A leucine in one loop of the target sat surrounded by binder side chains, with methionine, phenylalanine, isoleucine and leucine all pressed against it. The target was glutathione-specific gamma-glutamylcyclotransferase from Enterobacterales, and the binder was a 94-residue miniprotein with four helices.

Target sequence: MLTREFLKSADCQSSFGPIEESLLLSTEQRTESLHQFLLNKPTKGPLWVFGYGSLMWNPLLDHDRVETAHLEGWSREFCLSLIAGRGTAEAPGRMLALVKGGSTTGLAFKLCCESWESELALLWKREMLTGCYRPLWQPLTLESGEIIEALVFVANPQHCLFKIKESMACQARIIASAQGPLGKNLTYLQEMVVTFQRYGIQEPTLTALTEYAAQLSMEMSATTSE

Starting binder: SMRAFKKRIRELLRELKKTIKKIQALDDDEDDEEEEKRLLKRLDKLEKELAKVLKAFHEAYGIQLVRDAQKALESDDEGLQYGAINYLYAIFVQ

Predicted structure:
């Protein structure tokens, strides 16, 4: 139960940890980005969103349909510096995105016609916080063979939070030790692996990264205990 | 529907933030004591209602975030409760 004493304390001021203001996009920048994205919609029809990370197990988007979908030309990579939530600016973690090359199987969410505008506005607030993602229109192949155009967030390689290819050992060490007010960076990867197993998605490199980071995390705990 | 759950959650979160802000603005003088009691009762009622809605939403859709937030709200840890309210507000309102 929340008390007046707690609510007046300094402890209640912090919720997610600070992000350096110079790293944040303005409300104006995010609004303009969304407007331009919608002007460039290649076809009439429903709006689809591609989920390849946390959207797969936390799909808070109002949607009529969800389907397994294939994206050609983009692959999963832990290539963004994670400075809030499950990491900090002082000890960053790693965040999942898409990089050019390969392919990715994920979920396509068809947004409801009566709510898609409000859903996109909220999604932009969450995904376009720093501009480390680029919103693109990309074709997805559904299980039926149908091709649809979807919103796909990919890594922005020009962004200061983008990390040029790191070794698995480097990534594993960073992920194993990074944490923030929302918990450990490693927990995200463990939920990701469970989700891939649920949908029969093959990501052997990311599974190996997760296992390696888990091993390092256990070794770090063992050496710091008395 | 998911839209209906999200609309109700947004309504409750807005009321929670308003109620918290009013409690934080109260003076320590004697005249605010009855208002404080009223606001704390309202806060407790809103938290319990939010937990009920989150439980129903999770039962309908199986979304892990919603279950984690419900557990945090029902905990005895004020930091977890407050953190859950702020996290949900950021996702559903801001």
């Amino acid at each position: 139960m929340l008390t007046r004493e707690f609510l007046k304390s300094a402890d209640c001021q912090s919720s997610f940890g600070p992000i350096e203001e110079s790293l944040l996009l303005s409300t104006e920048q995010r609004t303009e980005s969304l407007h331009q994205f919608l002007l460039n919609k290649p076809t009439k029809g429903p709006l689809w969103v591609f989920g390849y990370g946390s959207l797969m197990w936390n799909p808070l988007l109002d949607h009529d349909r969800v389907e397994t979908a294939h994206l050609e030309g983009w692959s999963r990579e832990f290539c963004l510096s994670l400075i809030a939530g499950r990491g900090t600016a002082e000890a960053p973690g790693r965040m999942l995105a898409l990089v050019k090359g390969g392919s990715t199987t994920g979920l396509a969410f068809k947004l409801c016609c009566e709510s898609w505008e409000s859903e996109l506005a909220l999604l932009w607030k969450r995904e376009m916080l720093t501009g480390c993602y680029r919103p693109l229109w990309q074709p997805l192949t559904l299980e039926s063979g149908e091709i649809i155009e979807a919103l796909v967030f990919v890594a922005n390689p020009q962004h200061c939070l983008f990390k040029i290819k790191e070794s698995m050992a480097c990534q594993a060490r960073i992920i194993a030790s990074a944490q923030g007010p929302l918990g450990k960076n490693l927990t995200y990867l463990q939920e990701m692996v469970v989700t891939f197993q649920r949908y029969g998605i093959q990501e052997p490199t990311l599974t190996a990264l997760t296992e390696y980071a888990a091993q390092l995390s256990m070794e770090m705990s063992a050496t710091t205990s008395e | 529907s998911m839209r209906a759950f999200k609309k109700r959650i947004r309504e409750l979160l807005r009321e929670l933030k308003k109620t918290i802000k009013k409690i934080q603005a109260l003076d320590d003088d004697e005249d605010d004591e009855e208002e404080e009691k009223r606001l704390l009762k309202r806060l407790d009622k809103l938290e319990k209602e939010l937990a009920k809605v989150l439980k129903a939403f999770h039962e309908a859709y199986g979304i892990q975030l919603v279950r984690d937030a419900q557990k945090a709200l029902e905990s005895d840890d004020e930091g977890l409760q407050y953190g859950a309210i702020n996290y949900l507000y950021a996702i559903f309102v801001q």

All structures and binding outcomes here were predicted by computer, not measured.

That leucine was the target's Leu60, and a second patch of contacts lay near the target's N-terminus, from Met1 to Lys8. Each step mutated the reference, meaning the best binder so far.

## Step 1: Glu47Asp + Ile63Arg

Against the target, Glu47Asp + Ile63Arg made for a far worse predicted binder. The binder's Glu47 had rested on target Leu2, and its Ile63 on target Asn58, Pro59 and Leu60. The variant could not be placed reliably. A shorter reach toward Leu2 or a charge beside Leu60 could have been responsible.

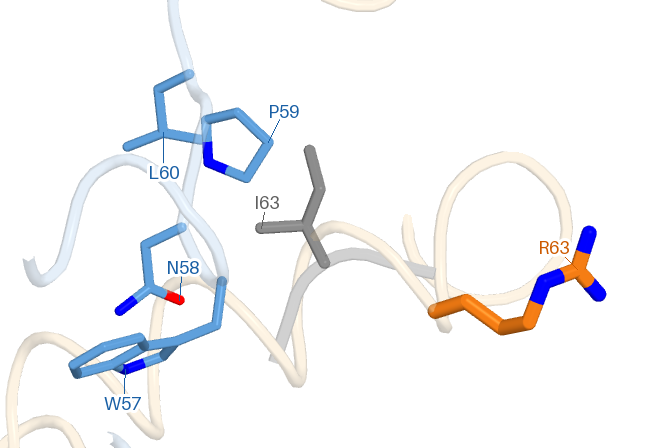
Ile63Arg overlaid on the earlier pose near target Asn58 and Leu60, with the old side chain gray, the new one orange and target residues blue. Only one of the repeated predictions is pictured each time, with dashes for its possible hydrogen bonds; the text goes by what most predictions agree on, which may be fewer bonds.

## Step 2: Leu65Thr + Ser75Leu

For Leu65Thr + Ser75Leu, the computed consequence was a large loss in binding. Binder Leu65 had packed against target Asn58 and Leu60, while binder Ser75 only grazed target Met1. No dependable complex emerged. The small, polar threonine may have packed poorly, though neither mutation was tested alone.

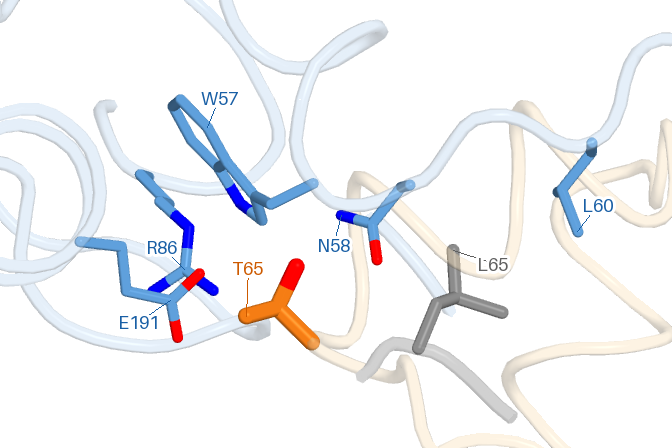
Leu65Thr overlaid on the earlier pose, near target Trp57, Asn58 and Leu60.

## Step 3: Gln94Phe

The short version for Gln94Phe: binding was predicted to be much worse. The binder's terminal Gln94 had hydrogen-bonded through its backbone to target Lys125, and the variant had no convincing pose. Phenylalanine has the same backbone, so that contact alone did not explain the drop.

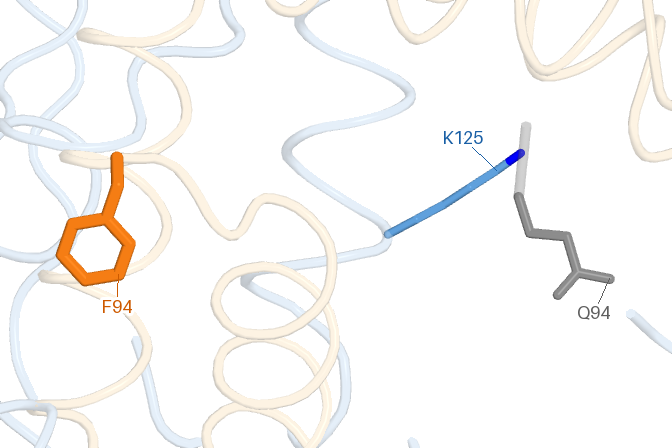
Gln94Phe overlaid on the earlier pose, beside target Lys125.

## Step 4: Ile91Lys

Ile91Lys made for an essentially unchanged binder in the prediction. In binder helix 4, isoleucine had brushed target Leu60, Leu122 and Arg126, whereas lysine packed against Arg126. Contacts appeared elsewhere, including binder Leu80 on target Pro181, but others vanished, including the bond to target Lys125. These may have cancelled out, and the mutation was not kept.

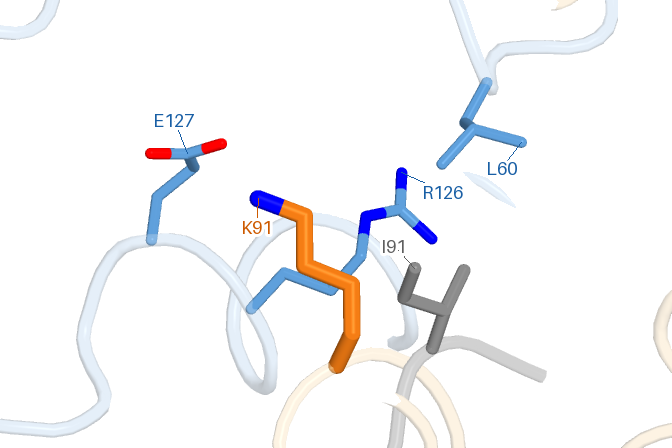
Ile91Lys with target Leu60, Arg126 and Glu127.

## Step 5: Leu65Tyr

Leu65Tyr brought a large predicted loss in complex formation. The leucine in binder helix 3 had nestled against target Asn58 and Leu60, with a backbone hydrogen bond to Asn58. Tyrosine left no trustworthy pose. Together with step 2, this suggested a spot suited to leucine's shape and nonpolar character.

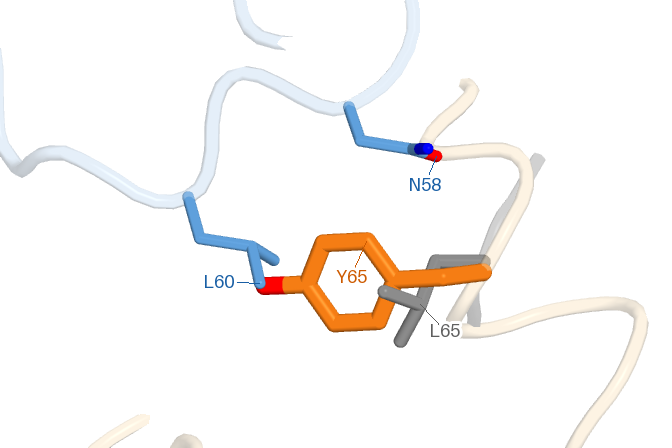
Leu65Tyr overlaid on the earlier pose, beside target Asn58 and Leu60.

## Step 6: Asn86Gly

The verdict on Asn86Gly: far worse expected binding. Binder Asn86 had only skimmed target Ser15 and Phe16, yet the variant could not be positioned with confidence. The contacts explained little, but glycine's flexibility may have destabilized helix 4.

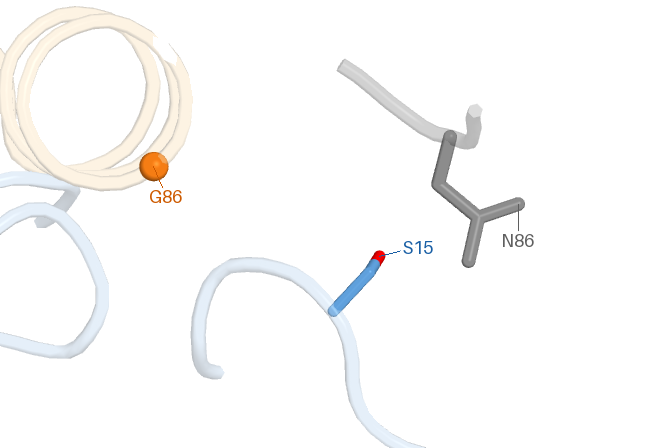
Asn86Gly overlaid on the earlier pose, near target Ser15.

## Step 7: Gln24Trp + Leu65Tyr

Gln24Trp + Leu65Tyr made for a much poorer modelled binder. Binder Gln24 had hydrogen-bonded to target Leu7 and Lys8, and binder Leu65 had lain against target Asn58 and Leu60. No reliable arrangement remained. Since Leu65Tyr was damaging by itself, the step said little about tryptophan.

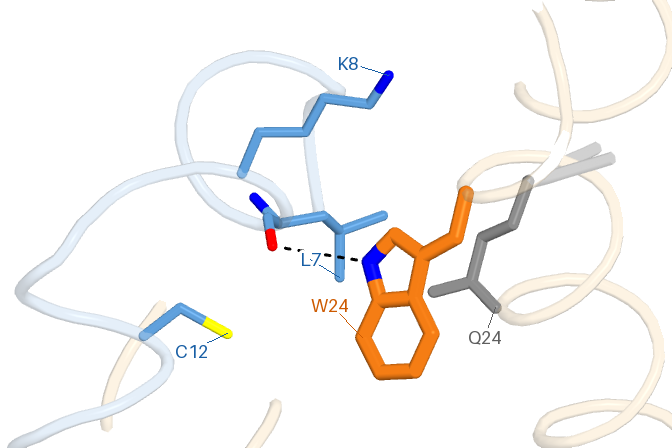
Gln24Trp with target Leu7, Lys8 and Cys12.

## Step 8: Lys6His + Ile23Tyr

For Lys6His + Ile23Tyr, the computed result was a steep loss in binding. In binder helix 1, Lys6 had formed a salt bridge with target Glu119 and a hydrogen bond to the target's Leu60 backbone. Binder Ile23 had leaned on target Arg4 and Leu7. The variant's placement was uncertain. The shorter, mostly neutral histidine may have lost the bridge, or tyrosine may have crowded its neighbors. The starting design remained the reference.

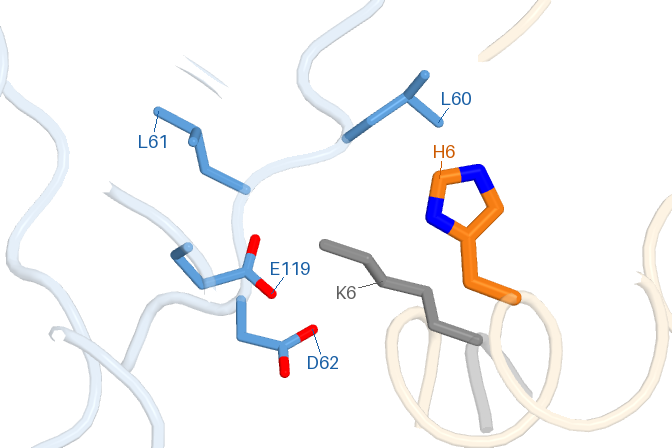
Lys6His overlaid on the earlier pose, near target Leu60, Asp62 and Glu119.

## Step 9: Glu47Met + Gln94Phe

The short version for Glu47Met + Gln94Phe: better predicted binding, and a new reference. Binder Met47 kept glutamate's contact with target Leu2, now as a nonpolar partner. Binder Phe94 lay against target Leu24, Arg30 and Leu129, and its backbone bonded to Arg30 instead of Lys125. Elsewhere, binder Tyr87 traded target Phe16 for Ala84 and Gly85, and binder Asp68 met target Leu182.

Gln94Phe alone had fared badly in step 3, so its effect depended on position 47. Perhaps methionine steadied the complex enough for the ring to find its hydrophobic patch, but Glu47Met was never tested alone.

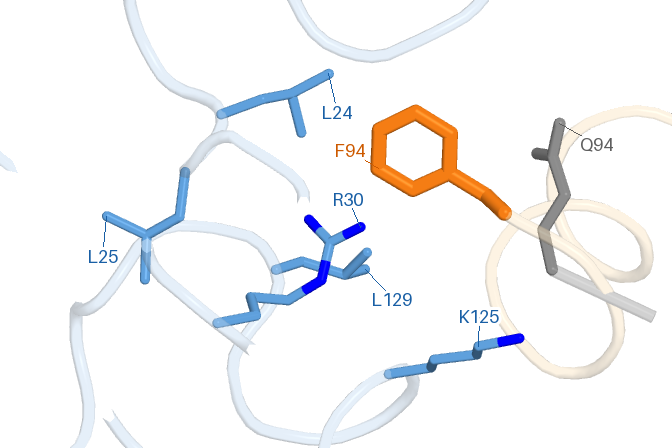
Gln94Phe with target Leu24, Arg30, Lys125 and Leu129.

## Step 10: Asp76Thr

Asp76Thr probably made for a worse binder in the prediction, and was dropped. The aspartate, in a binder loop, had lightly touched target Met1. Threonine held no lasting contact, although binder Tyr82 gained one with target Leu2. These small shifts offered no clear explanation.

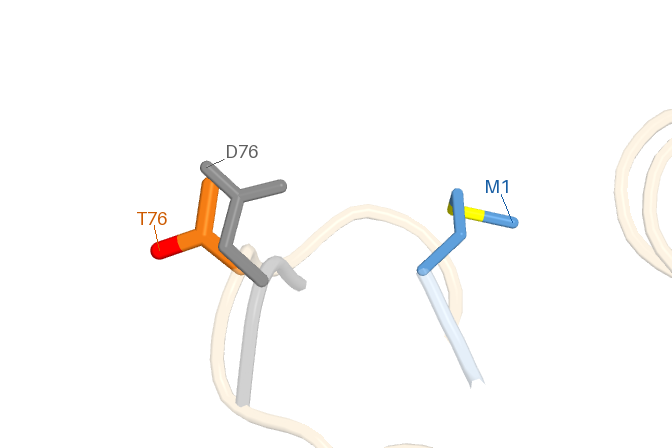
Asp76Thr near target Met1.

## Step 11: Asp27Pro

Asp27Pro made no real difference to computed binding and was not kept. In the reference, this binder loop residue only grazed target Arg4. Proline formed a backbone hydrogen bond to it, and binder Arg10 reached target Leu122. The aspartate side chain seemed dispensable.

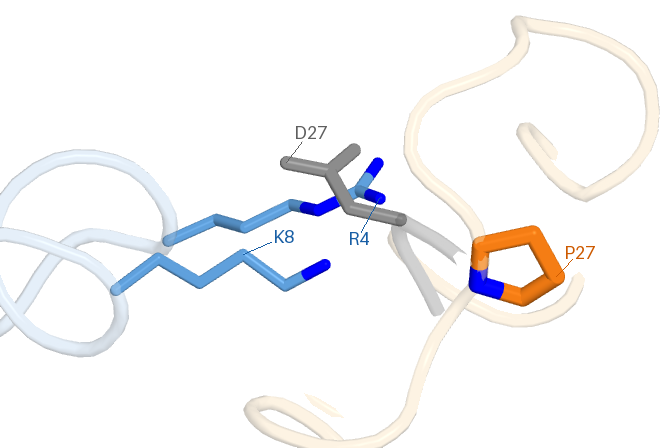
Asp27Pro with target Arg4 and Lys8.

## Step 12: Glu30Tyr

The verdict on Glu30Tyr: about the same expected binding, so the reference stood. Neither side chain at this spot in binder helix 2 held a steady contact with the target, which plausibly explained the indifference.

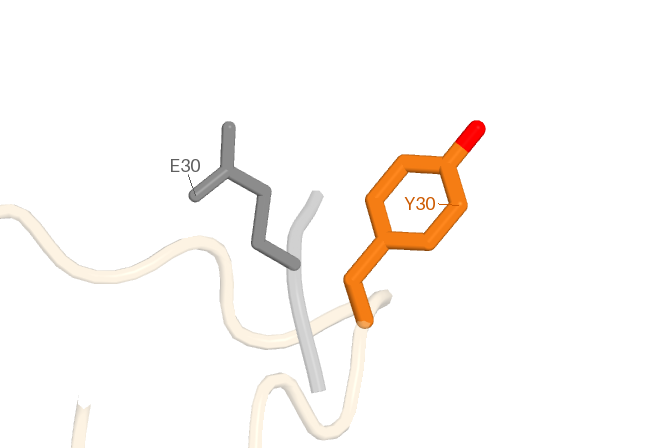
Glu30Tyr, with no target residue near enough to draw.

## Step 13: Gln24Met

Against the target, Gln24Met made for a probably weaker modelled binder, and was set aside. Binder Gln24 had packed against target Leu7 and hydrogen-bonded to its backbone, while its own backbone bonded to target Lys8. Methionine scarcely reached either, though binder Tyr87 regained target Phe16. Losing the amide likely loosened this end of helix 1.

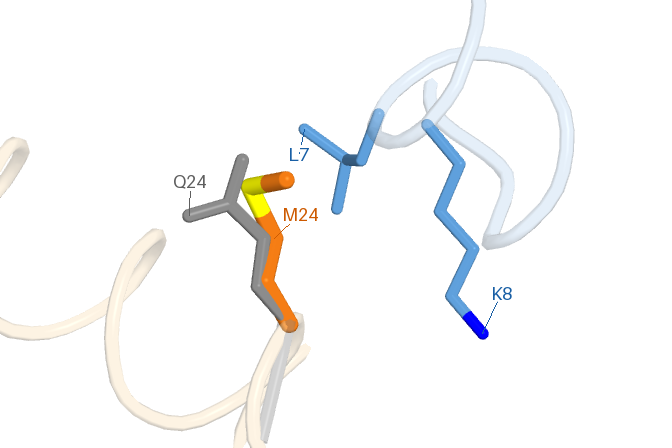
Gln24Met near target Leu7 and Lys8, with the old binder overlaid on the new pose.

## Step 14: Leu80Ile

For Leu80Ile, the predicted consequence was a loss in binding, leaving the reference in place. Leucine in binder helix 4 had packed against target Phe16, whereas isoleucine merely brushed target Pro181. Binder Asp68 also left target Leu182 and sat near the similarly charged target Glu191. Branching closer to the backbone may have spoiled the fit against Phe16.

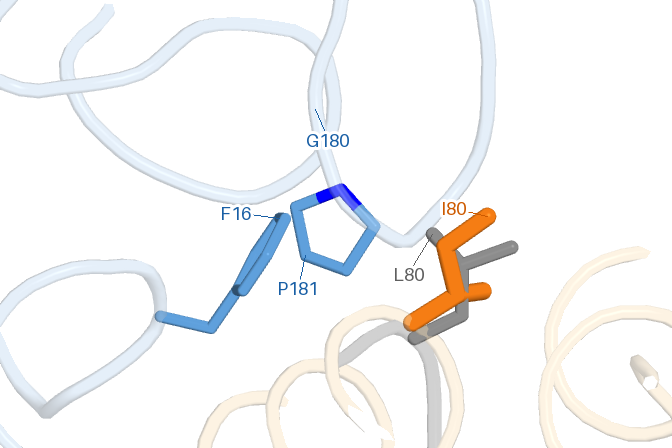
Leu80Ile with target Phe16, Gly180 and Pro181.

## Step 15: Asp28Glu + Ala90Leu

The short version for Asp28Glu + Ala90Leu: better computed binding, with both carried forward. Binder position 28 swapped a faint contact with target Lys8 for one with Arg4. Binder Ala90 had rested on target Leu129, and the longer leucine reached target Ile19. Added hydrophobic packing was a plausible cause, but the mutations were not separated.

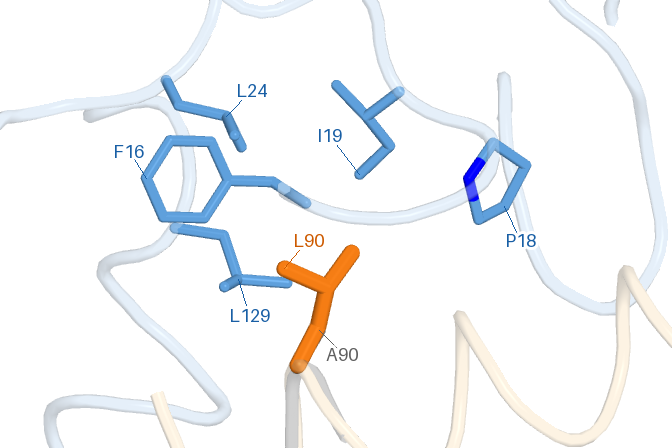
Ala90Leu with target Pro18, Ile19, Leu24 and Leu129.

## Step 16: Gln64Pro

Gln64Pro made for a better predicted binder, which became the reference. Glutamine, at the start of binder helix 3, had touched target Glu191 and made a backbone hydrogen bond to target Asn58. Proline lost that bond, kept Glu191 and added target Trp57. Binder Met2 and Arg3 gained backbone bonds to target Asp62, and binder Leu65 settled onto target Leu60, while binder Gln81 lost a bond to target Leu2. Proline suits both aromatic neighbors and the first turn of a helix, and either could have helped.

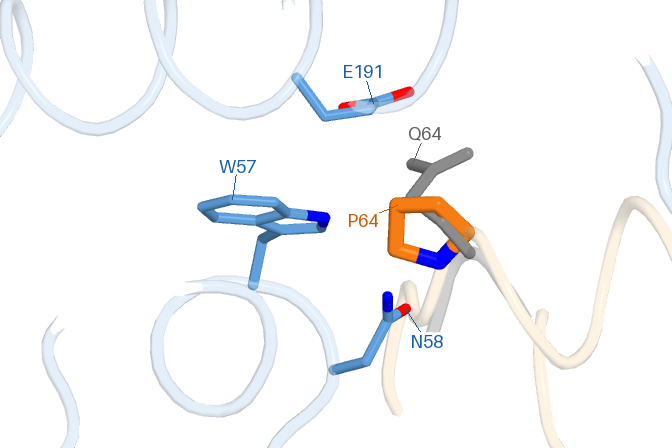
Gln64Pro with target Trp57, Asn58 and Glu191.

## Step 17: Leu40Asp

Leu40Asp left modelled complex formation about the same and was not adopted. Leucine in binder helix 2 had skimmed target Leu2, Thr3 and Arg4. Aspartate formed a salt bridge with Arg4, and binder Gln81 recovered its bond to Leu2. However, binder Gln24 and Leu26 lost backbone bonds to target Lys8 and Arg4 respectively, perhaps offsetting the gains.

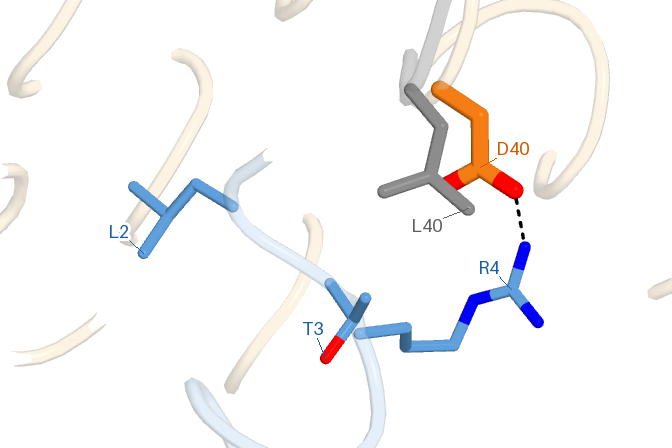
Leu40Asp with target Leu2, Thr3 and Arg4.

## The resulting design

The best design came from step 16 and carried Asp28Glu + Glu47Met + Gln64Pro + Ala90Leu + Gln94Phe. It was predicted to bind far better than the start, with a confidently modelled interface.

Final binder: SMRAFKKRIRELLRELKKTIKKIQALDEDEDDEEEEKRLLKRLDKLMKELAKVLKAFHEAYGIPLVRDAQKALESDDEGLQYGAINYLYLIFVF

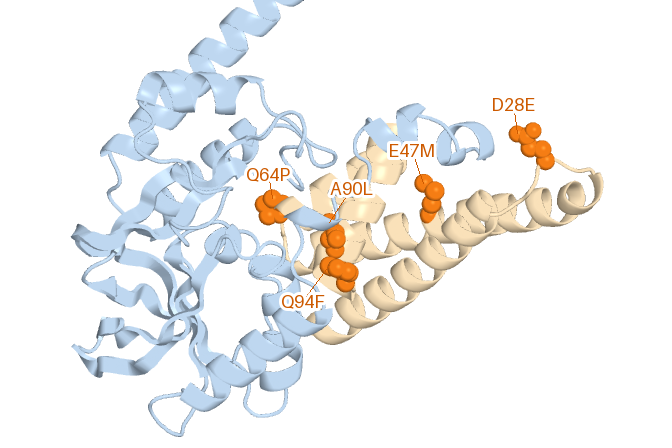
The final complex, with the target pale blue, the binder pale orange and the side chains that differ from the start as orange spheres.

## What this target wants

Around the target's Trp57, Asn58 and Leu60, the predictions favored nonpolar binder residues: Pro64, Leu65 and, on less direct evidence, Ile63. Across target Phe16, Ile19, Leu24 and Leu129, they favored binder Leu80, Leu90 and Phe94. Leu90 was only tested alongside Glu28, and Phe94 was favored only with Met47, which lay against target Leu2.

Polar contacts framed this packing. The best design retained binder Gln24 bonded to the target's Leu7 backbone, and salt bridges from binder Lys6 and Glu36 to target Glu119 and Arg4, though neither bridge was tested in isolation.

In the binder, the predictions argued against tyrosine at 65, glycine at 86, isoleucine at 80, and probably methionine at 24 and threonine at 76. Positions 27, 30, 40 and 91 tolerated the mutations tried without predicted benefit, even when a new hydrogen bond or salt bridge appeared.